# Editing a minibinder against a RimJ/RimL family N-acetyltransferase

A glycine, with no side chain to cover the surrounding backbone, sits just past the end of a helix in the target, a RimJ/RimL family protein N-acetyltransferase from Alphaproteobacteria. A 74-residue helical minibinder is modelled across this spot. All structures here are computer-generated, and all binding effects are predicted from them rather than measured.

Target: MTLPHIETERLLLRPRTLDDLESCLAMDRDPEVTKFVDGPWDEPDEHRAFILERMRSDYPDGLGYWTVTKLRQPDCFLGWILLLPYHWFENEVEIGWRFAKANWGQGYATEAAASALDHAVYSLGLNKIVADIHPENFASQKVAEKIGLIPVDNRQIDGMNMVSYQMPHSV

Starting binder: MEEWKDKITEEEKERVREILKRKFGEEFADKLMETFGGDVELFARLFFLANQADNGVSLERVREVLEEMLEEVR

Here is the predicted structure of the unmutated complex.
Amino acid sequence: MTLPHIETERLLLRPRTLDDLESCLAMDRDPEVTKFVDGPWDEPDEHRAFILERMRSDYPDGLGYWTVTKLRQPDCFLGWILLLPYHWFENEVEIGWRFAKANWGQGYATEAAASALDHAVYSLGLNKIVADIHPENFASQKVAEKIGLIPVDNRQIDGMNMVSYQMPHSV
Amino acid sequence: MEEWKDKITEEEKERVREILKRKFGEEFADKLMETFGGDVELFARLFFLANQADNGVSLERVREVLEEMLEEVR
């Protein structure tokens, strides 16, 4: 709830709020957007409840979801970035992103994720930030690479084999 | 890191060098690449910092970390 606003050259990352609900639902209805992520995307009532639960969750200070918009158009929803305590591994913080398909190919995910990663490392002092990405999700792997994460191993996450992108040691 | 070794190409190294040159100048970039470009773990640190700089985040902080890295090695 106490997320800072983060500005980049083109983007505004602002705390995600209930006003973003319909945009998040619309984004997830595109099967290409959710291709590598399990969820209740095809069940409208469950989908809505799933998003609302996450929007109402309390996260540690500095962690949570940001809605990403164009810098001077805060109502122009592009997608979201997350930094969350990682459920599967103690002392790890997950970084993740999702962008509406219409906004792909503009470098937005990389730009937004890089700014969130900077916040995590230098403002929060976090030392273990990870993105576990489906091996066939080449676009997200490229984003992880472009923000400076490296593949260190493959890990089982909820029964699926994922490529674990992590910060290098001593950064 | 084993998977990372296979992904380090001359193209990736040249990309990192060009970022460092553009952000911090040719002399500094050449020194960083000479010092860190040949070791997988050291290059991983350089790769992270170069990409952060390329994305326009915290340039002053990134430069300070890079200078500290150079002070730690000969």

Binder helix 4 initially covers that glycine, target Gly148, with Phe47, Phe48 and Asn51. Binder Trp4 lies against the adjoining strand, while Ser58 and Arg61 engage target Asp118. Each step edits the template, the best design so far.

## Step 1: W4F

The W4F variant is predicted to bind the target far worse than the template and is dropped. Trp4, in binder helix 1, packs against target Ile150 and Pro151. The smaller phenyl ring may cover this strand less well in this background, but the variant has no reliable pose to confirm it.

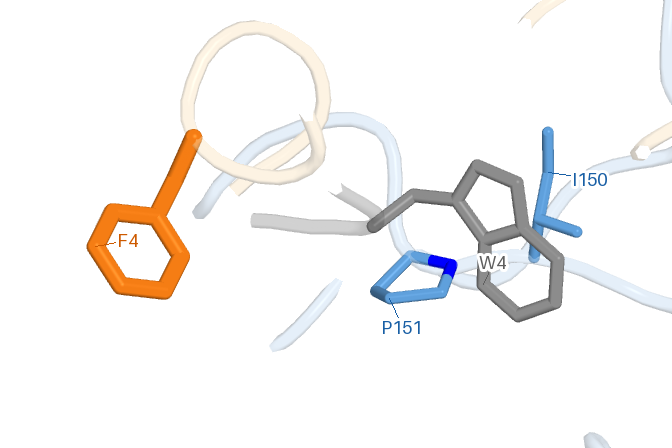
W4F laid onto the earlier pose near target Ile150 and Pro151, with the old side chain gray, the new one orange and target residues blue. Here and below, any dashes link polar atoms that lie close in one sampled model; the text goes by what most predictions agree on, which may be fewer bonds.

## Step 2: E3Q/W4Y/F48M/L49F

The E3Q/W4Y/F48M/L49F variant is a much weaker predicted binder than the template. It removes a like charge near target Asp153 and enlarges Leu49, which only grazes target Tyr122. It also replaces two well-packed aromatics, Trp4 and Phe48. The pose is uncertain, and no single edit can be blamed.

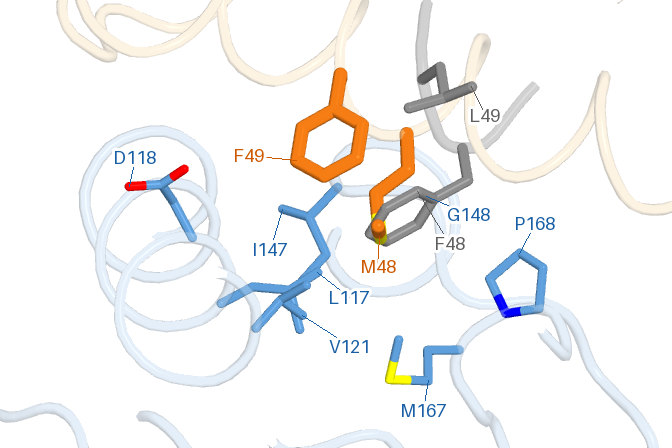
F48M and L49F with target Leu117, Val121, Met167 and Pro168.

## Step 3: N51F

Compared with the template, the binder carrying N51F shows a large loss of predicted affinity. Asn51, in helix 4, fits against target Lys146 and Gly148. A phenyl ring may be too bulky here and cannot hydrogen-bond to the exposed backbone, although no dependable pose emerges.

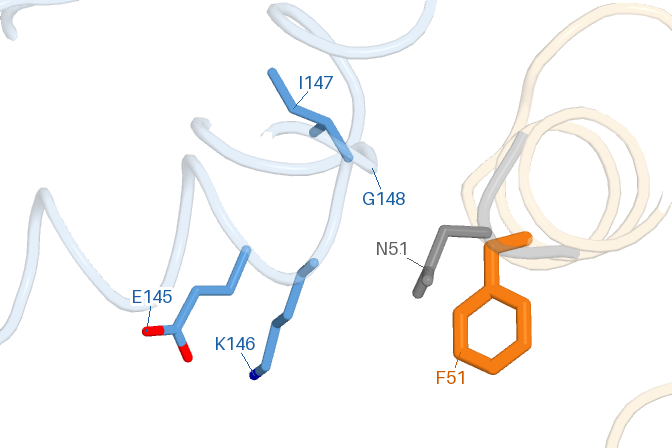
N51F beside target Lys146, Ile147 and Gly148.

## Step 4: F48L

Once F48L is introduced, the modelled interaction weakens. Binder Phe48 spans target Leu117, Gly148, Met167, Pro168 and Val171, a largely nonpolar patch. Leucine keeps the hydrophobicity but probably lacks the reach and flat face to cover it. The variant cannot be placed with confidence.

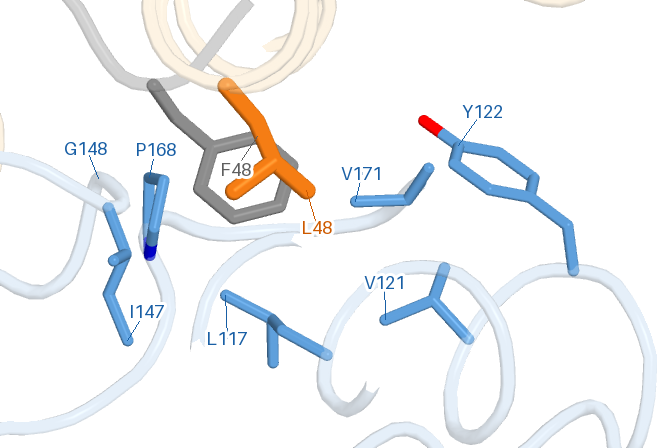
F48L among target Leu117, Gly148, Pro168 and Val171.

## Step 5: E12K/A44N/F48L/R61Y

Variant E12K/A44N/F48L/R61Y behaves in prediction as a severely compromised binder. Besides repeating F48L, it puts a polar group where Ala44 meets target Pro168 and removes the salt bridge from Arg61 to target Asp118. Binder Glu12 has no steady contact to lose. The drop exceeds that of F48L alone, but without a settled pose the extra cost cannot be assigned.

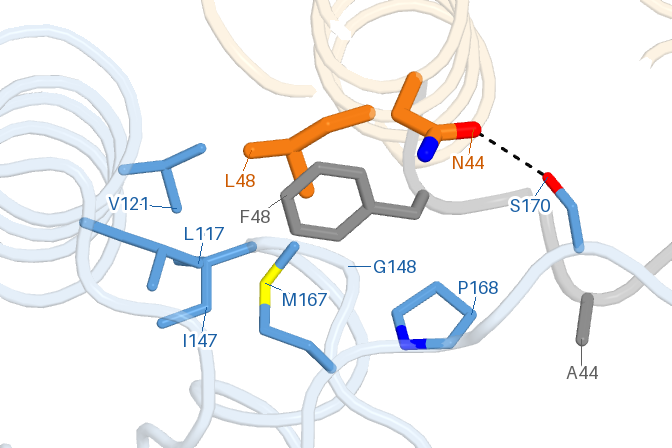
F48L and A44N near target Leu117, Met167 and Pro168.

## Step 6: F47Y

The F47Y form is expected to perform on a par with the template, which is retained. The ring in helix 4 still rests on target Gly148 and Ile150, and the new hydroxyl hydrogen-bonds to the backbone of target Glu145. Binder Met1 and Arg45 lose their contacts, perhaps offsetting that bond.

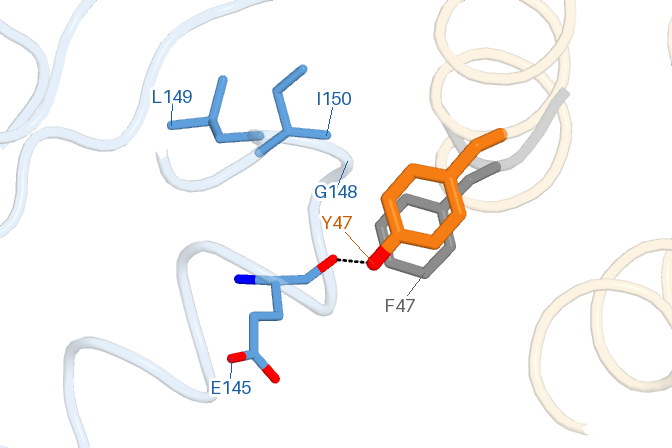
F47Y with target Glu145, Gly148 and Ile150.

## Step 7: N51D

The N51D variant is discarded, with far worse predicted binding and no trustworthy pose. Aspartate is about the size of asparagine, but brings a negative charge and no hydrogen-bond donor to the carbonyl-rich helix end around target Lys146. Together with N51F, this suggests that the position needs a compact, neutral, polar group.

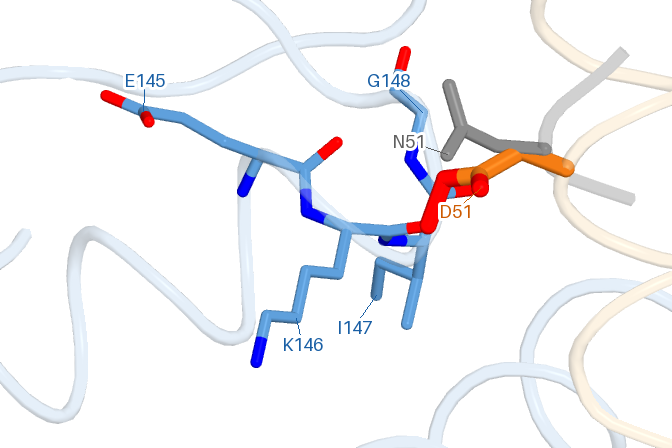
N51D beside target Glu145, Lys146 and Gly148.

## Step 8: W4F/F47Y/S58K/V65R

The W4F/F47Y/S58K/V65R variant is a stronger predicted binder and becomes the template. The pose shifts. In the loop after helix 4, Lys58 trades the serine's hydrogen bond to target Asp118 for a salt bridge with target Glu7 and packing on Thr8. In helix 5, Arg65 bridges to target Asp118 and leans on Tyr122, where valine made no steady contact. Binder Lys23 also pairs with target Glu9.

Phe4 and Tyr47 have no consistent contacts in this model. Charge complementarity is thus a plausible explanation, though neither basic edit is tested alone. W4F, costly by itself, is carried forward in this combination.

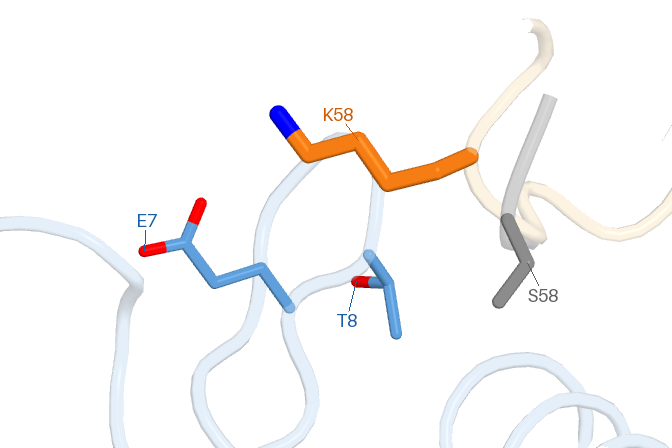
S58K near target Glu7 and Thr8, with the old binder laid onto the new pose.

## Step 9: Q52F

Relative to the template, the binder carrying Q52F gains predicted affinity, and the edit is kept. Gln52, in helix 4, touches target Ala114 and hydrogen-bonds to its backbone. Phenylalanine gives up that bond but packs against target Ala114, Leu117, Asp118 and Tyr122. Covering more of this helix face apparently outweighs the lost polar contacts, which include the Lys23 salt bridge.

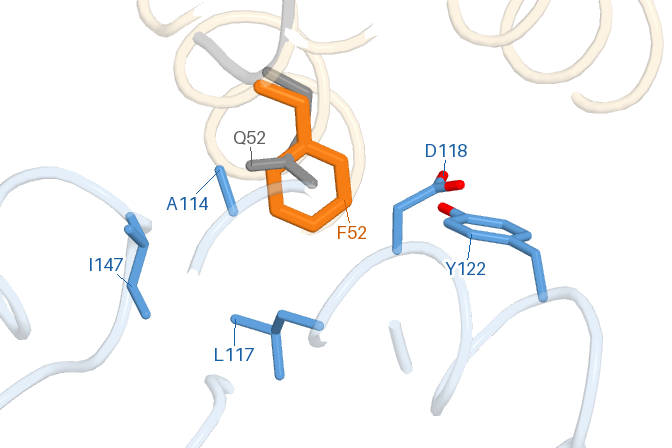
Q52F against target Ala114, Leu117, Asp118 and Tyr122.

## Step 10: Y47W

With Y47W introduced, the computed interaction persists essentially unaltered, so Tyr47 stays. In the current template the tyrosine lies on target Gly148, and tryptophan does the same. The larger ring finds no additional partner, suggesting that any of the three aromatics tried covers the glycine adequately.

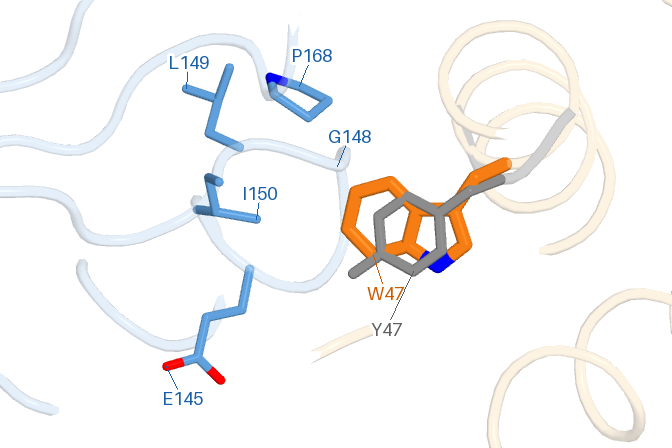
Y47W near target Glu145, Gly148 and Ile150.

## Step 11: G56A

Variant G56A is modelled as a poorer binder than the template. Gly56, in the binder loop, forms a backbone-to-backbone hydrogen bond with target Glu9. With alanine the bond disappears and the pose shifts. The loop may need a conformation that glycine adopts more easily.

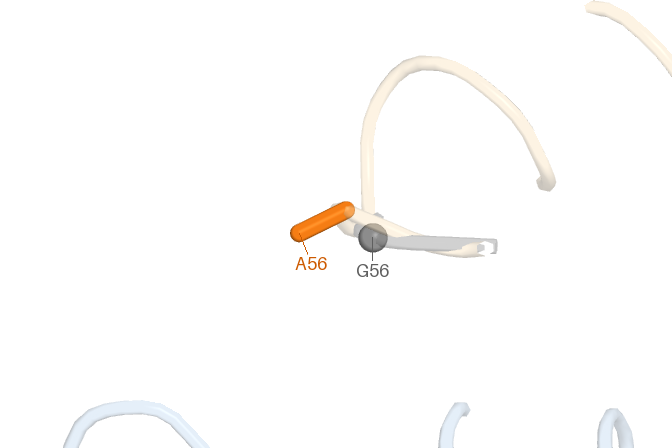
G56A, with the old binder laid onto the new pose and no target residue close enough to draw.

## Step 12: F52W

The F52W form is predicted to perform worse than the template. Tryptophan keeps the phenylalanine's partners and adds packing and a backbone hydrogen bond with target Ile147. However, binder Tyr47 leaves target Gly148, and binder Lys7 leaves Ile150. The larger ring may gain local contact at the expense of the fit elsewhere.

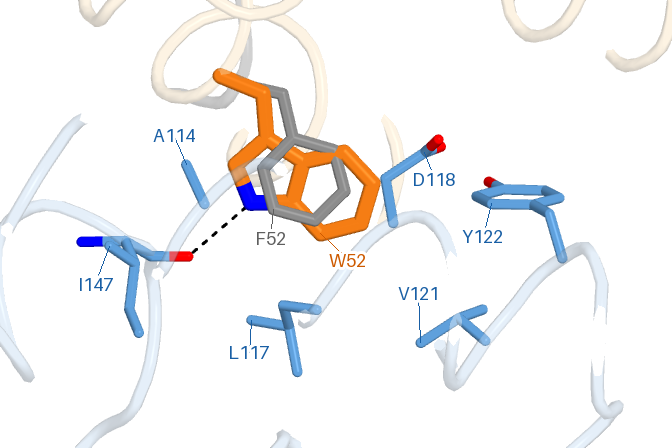
F52W among target Ala114, Leu117, Tyr122 and Ile147.

## Step 13: V57A

The V57A variant is expected to bind far worse and is dropped. Val57, in the binder loop, nestles against target Ala114, Ser115 and Asp118, whereas alanine makes no lasting contact. The branched side chain probably anchors the loop to this helix.

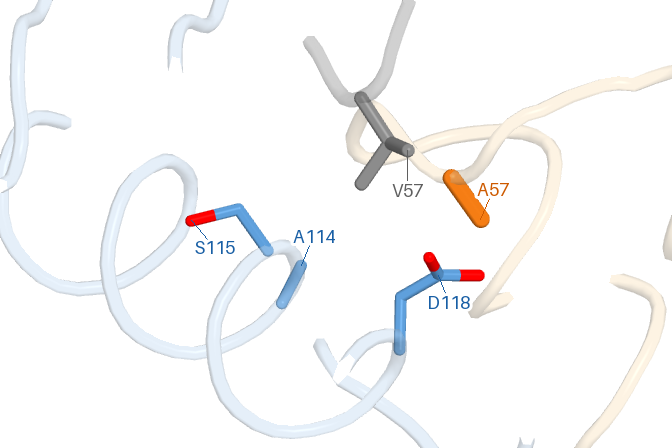
V57A facing target Ala114, Ser115 and Asp118.

## Step 14: F4H

The F4H variant is about the same as the template in predicted binding and is not adopted. Phe4 touches target Ile150 and Pro168 in the current model. Histidine holds neither, and binder Glu3 and Lys7 also disengage. Helix 1 seems to contribute little in this pose, despite the earlier sensitivity of position 4.

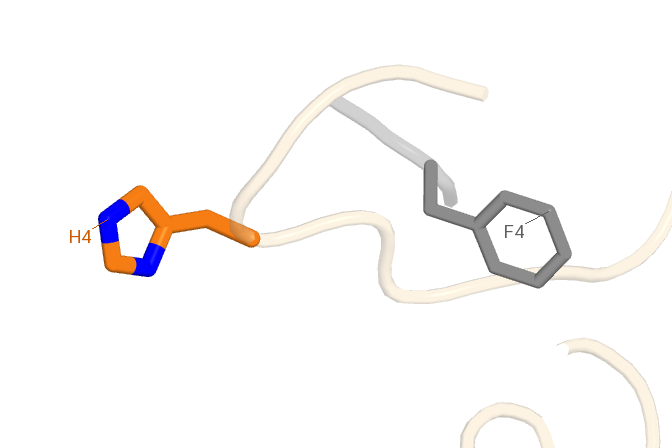
F4H, with the old binder laid onto the new pose and no target residue near enough to draw.

## Step 15: L59F

Compared with the template, the binder carrying L59F loses predicted affinity. Leu59, in helix 5, only brushes target Glu9, and phenylalanine finds no steady partner. The distant helix 1 exchanges some contacts for others, but these changes do not clearly explain the loss.

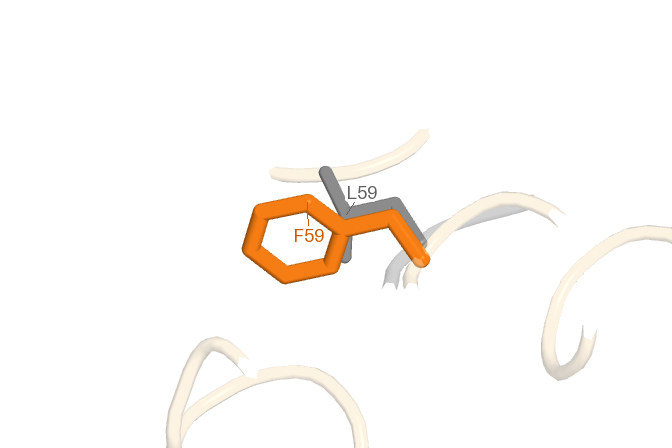
L59F, with the old binder laid onto the new pose and no target residue within drawing range.

## Step 16: A44Y

Once A44Y is introduced, the modelled interaction strengthens greatly, and the variant becomes the template. Ala44, in helix 4, reaches only target Pro168. Tyrosine packs on both Pro168 and Val171 and hydrogen-bonds to the backbone of target Gly148. Binder Glu41 also gains a hydrogen bond to target His169, and Phe48 reaches Tyr122. The ring probably fills vacant nonpolar space while its hydroxyl satisfies exposed backbone.

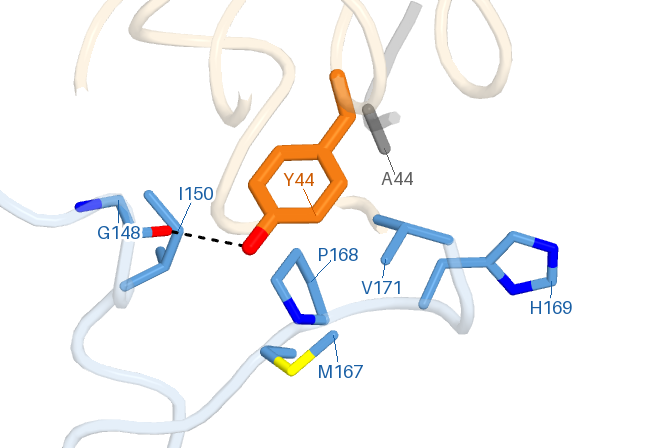
A44Y with target Gly148, Pro168, His169 and Val171.

## The resulting design

The best design overall carries W4F/A44Y/F47Y/Q52F/S58K/V65R. Its interface is confidently modelled, and its predicted binding is far better than that of the starting binder.

Final binder: MEEFKDKITEEEKERVREILKRKFGEEFADKLMETFGGDVELFYRLYFLANFADNGVKLERVRERLEEMLEEVR

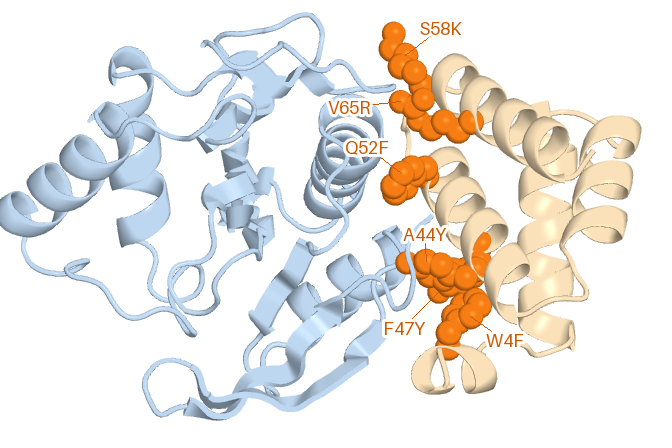
The final complex, with the target pale blue, the binder pale orange and side chains that differ from the start as orange spheres.

## What the target wants from a binder

The predictions favor an aromatic face on binder helix 4. Tyr44 links the target's C-terminal loop to the Gly148 backbone, Phe48 covers the nonpolar patch around target Leu117 and Met167, and Phe52 lies along the helix from target Ala114 to Asp118. Position 47 accepts the different aromatics tried, and position 4 matters little in the later pose.

Beside this core, the models prefer a neutral amide at binder position 51, glycine at 56 and valine at 57. Binder Lys58, Arg61 and Arg65 complement the acidic edge formed by target Glu7 and Asp118, though their individual contributions are unresolved.

The predictions argue against shrinking Phe48 or Val57, placing bulk or negative charge at 51, adding a side chain at 56, and enlarging Phe52 or Leu59.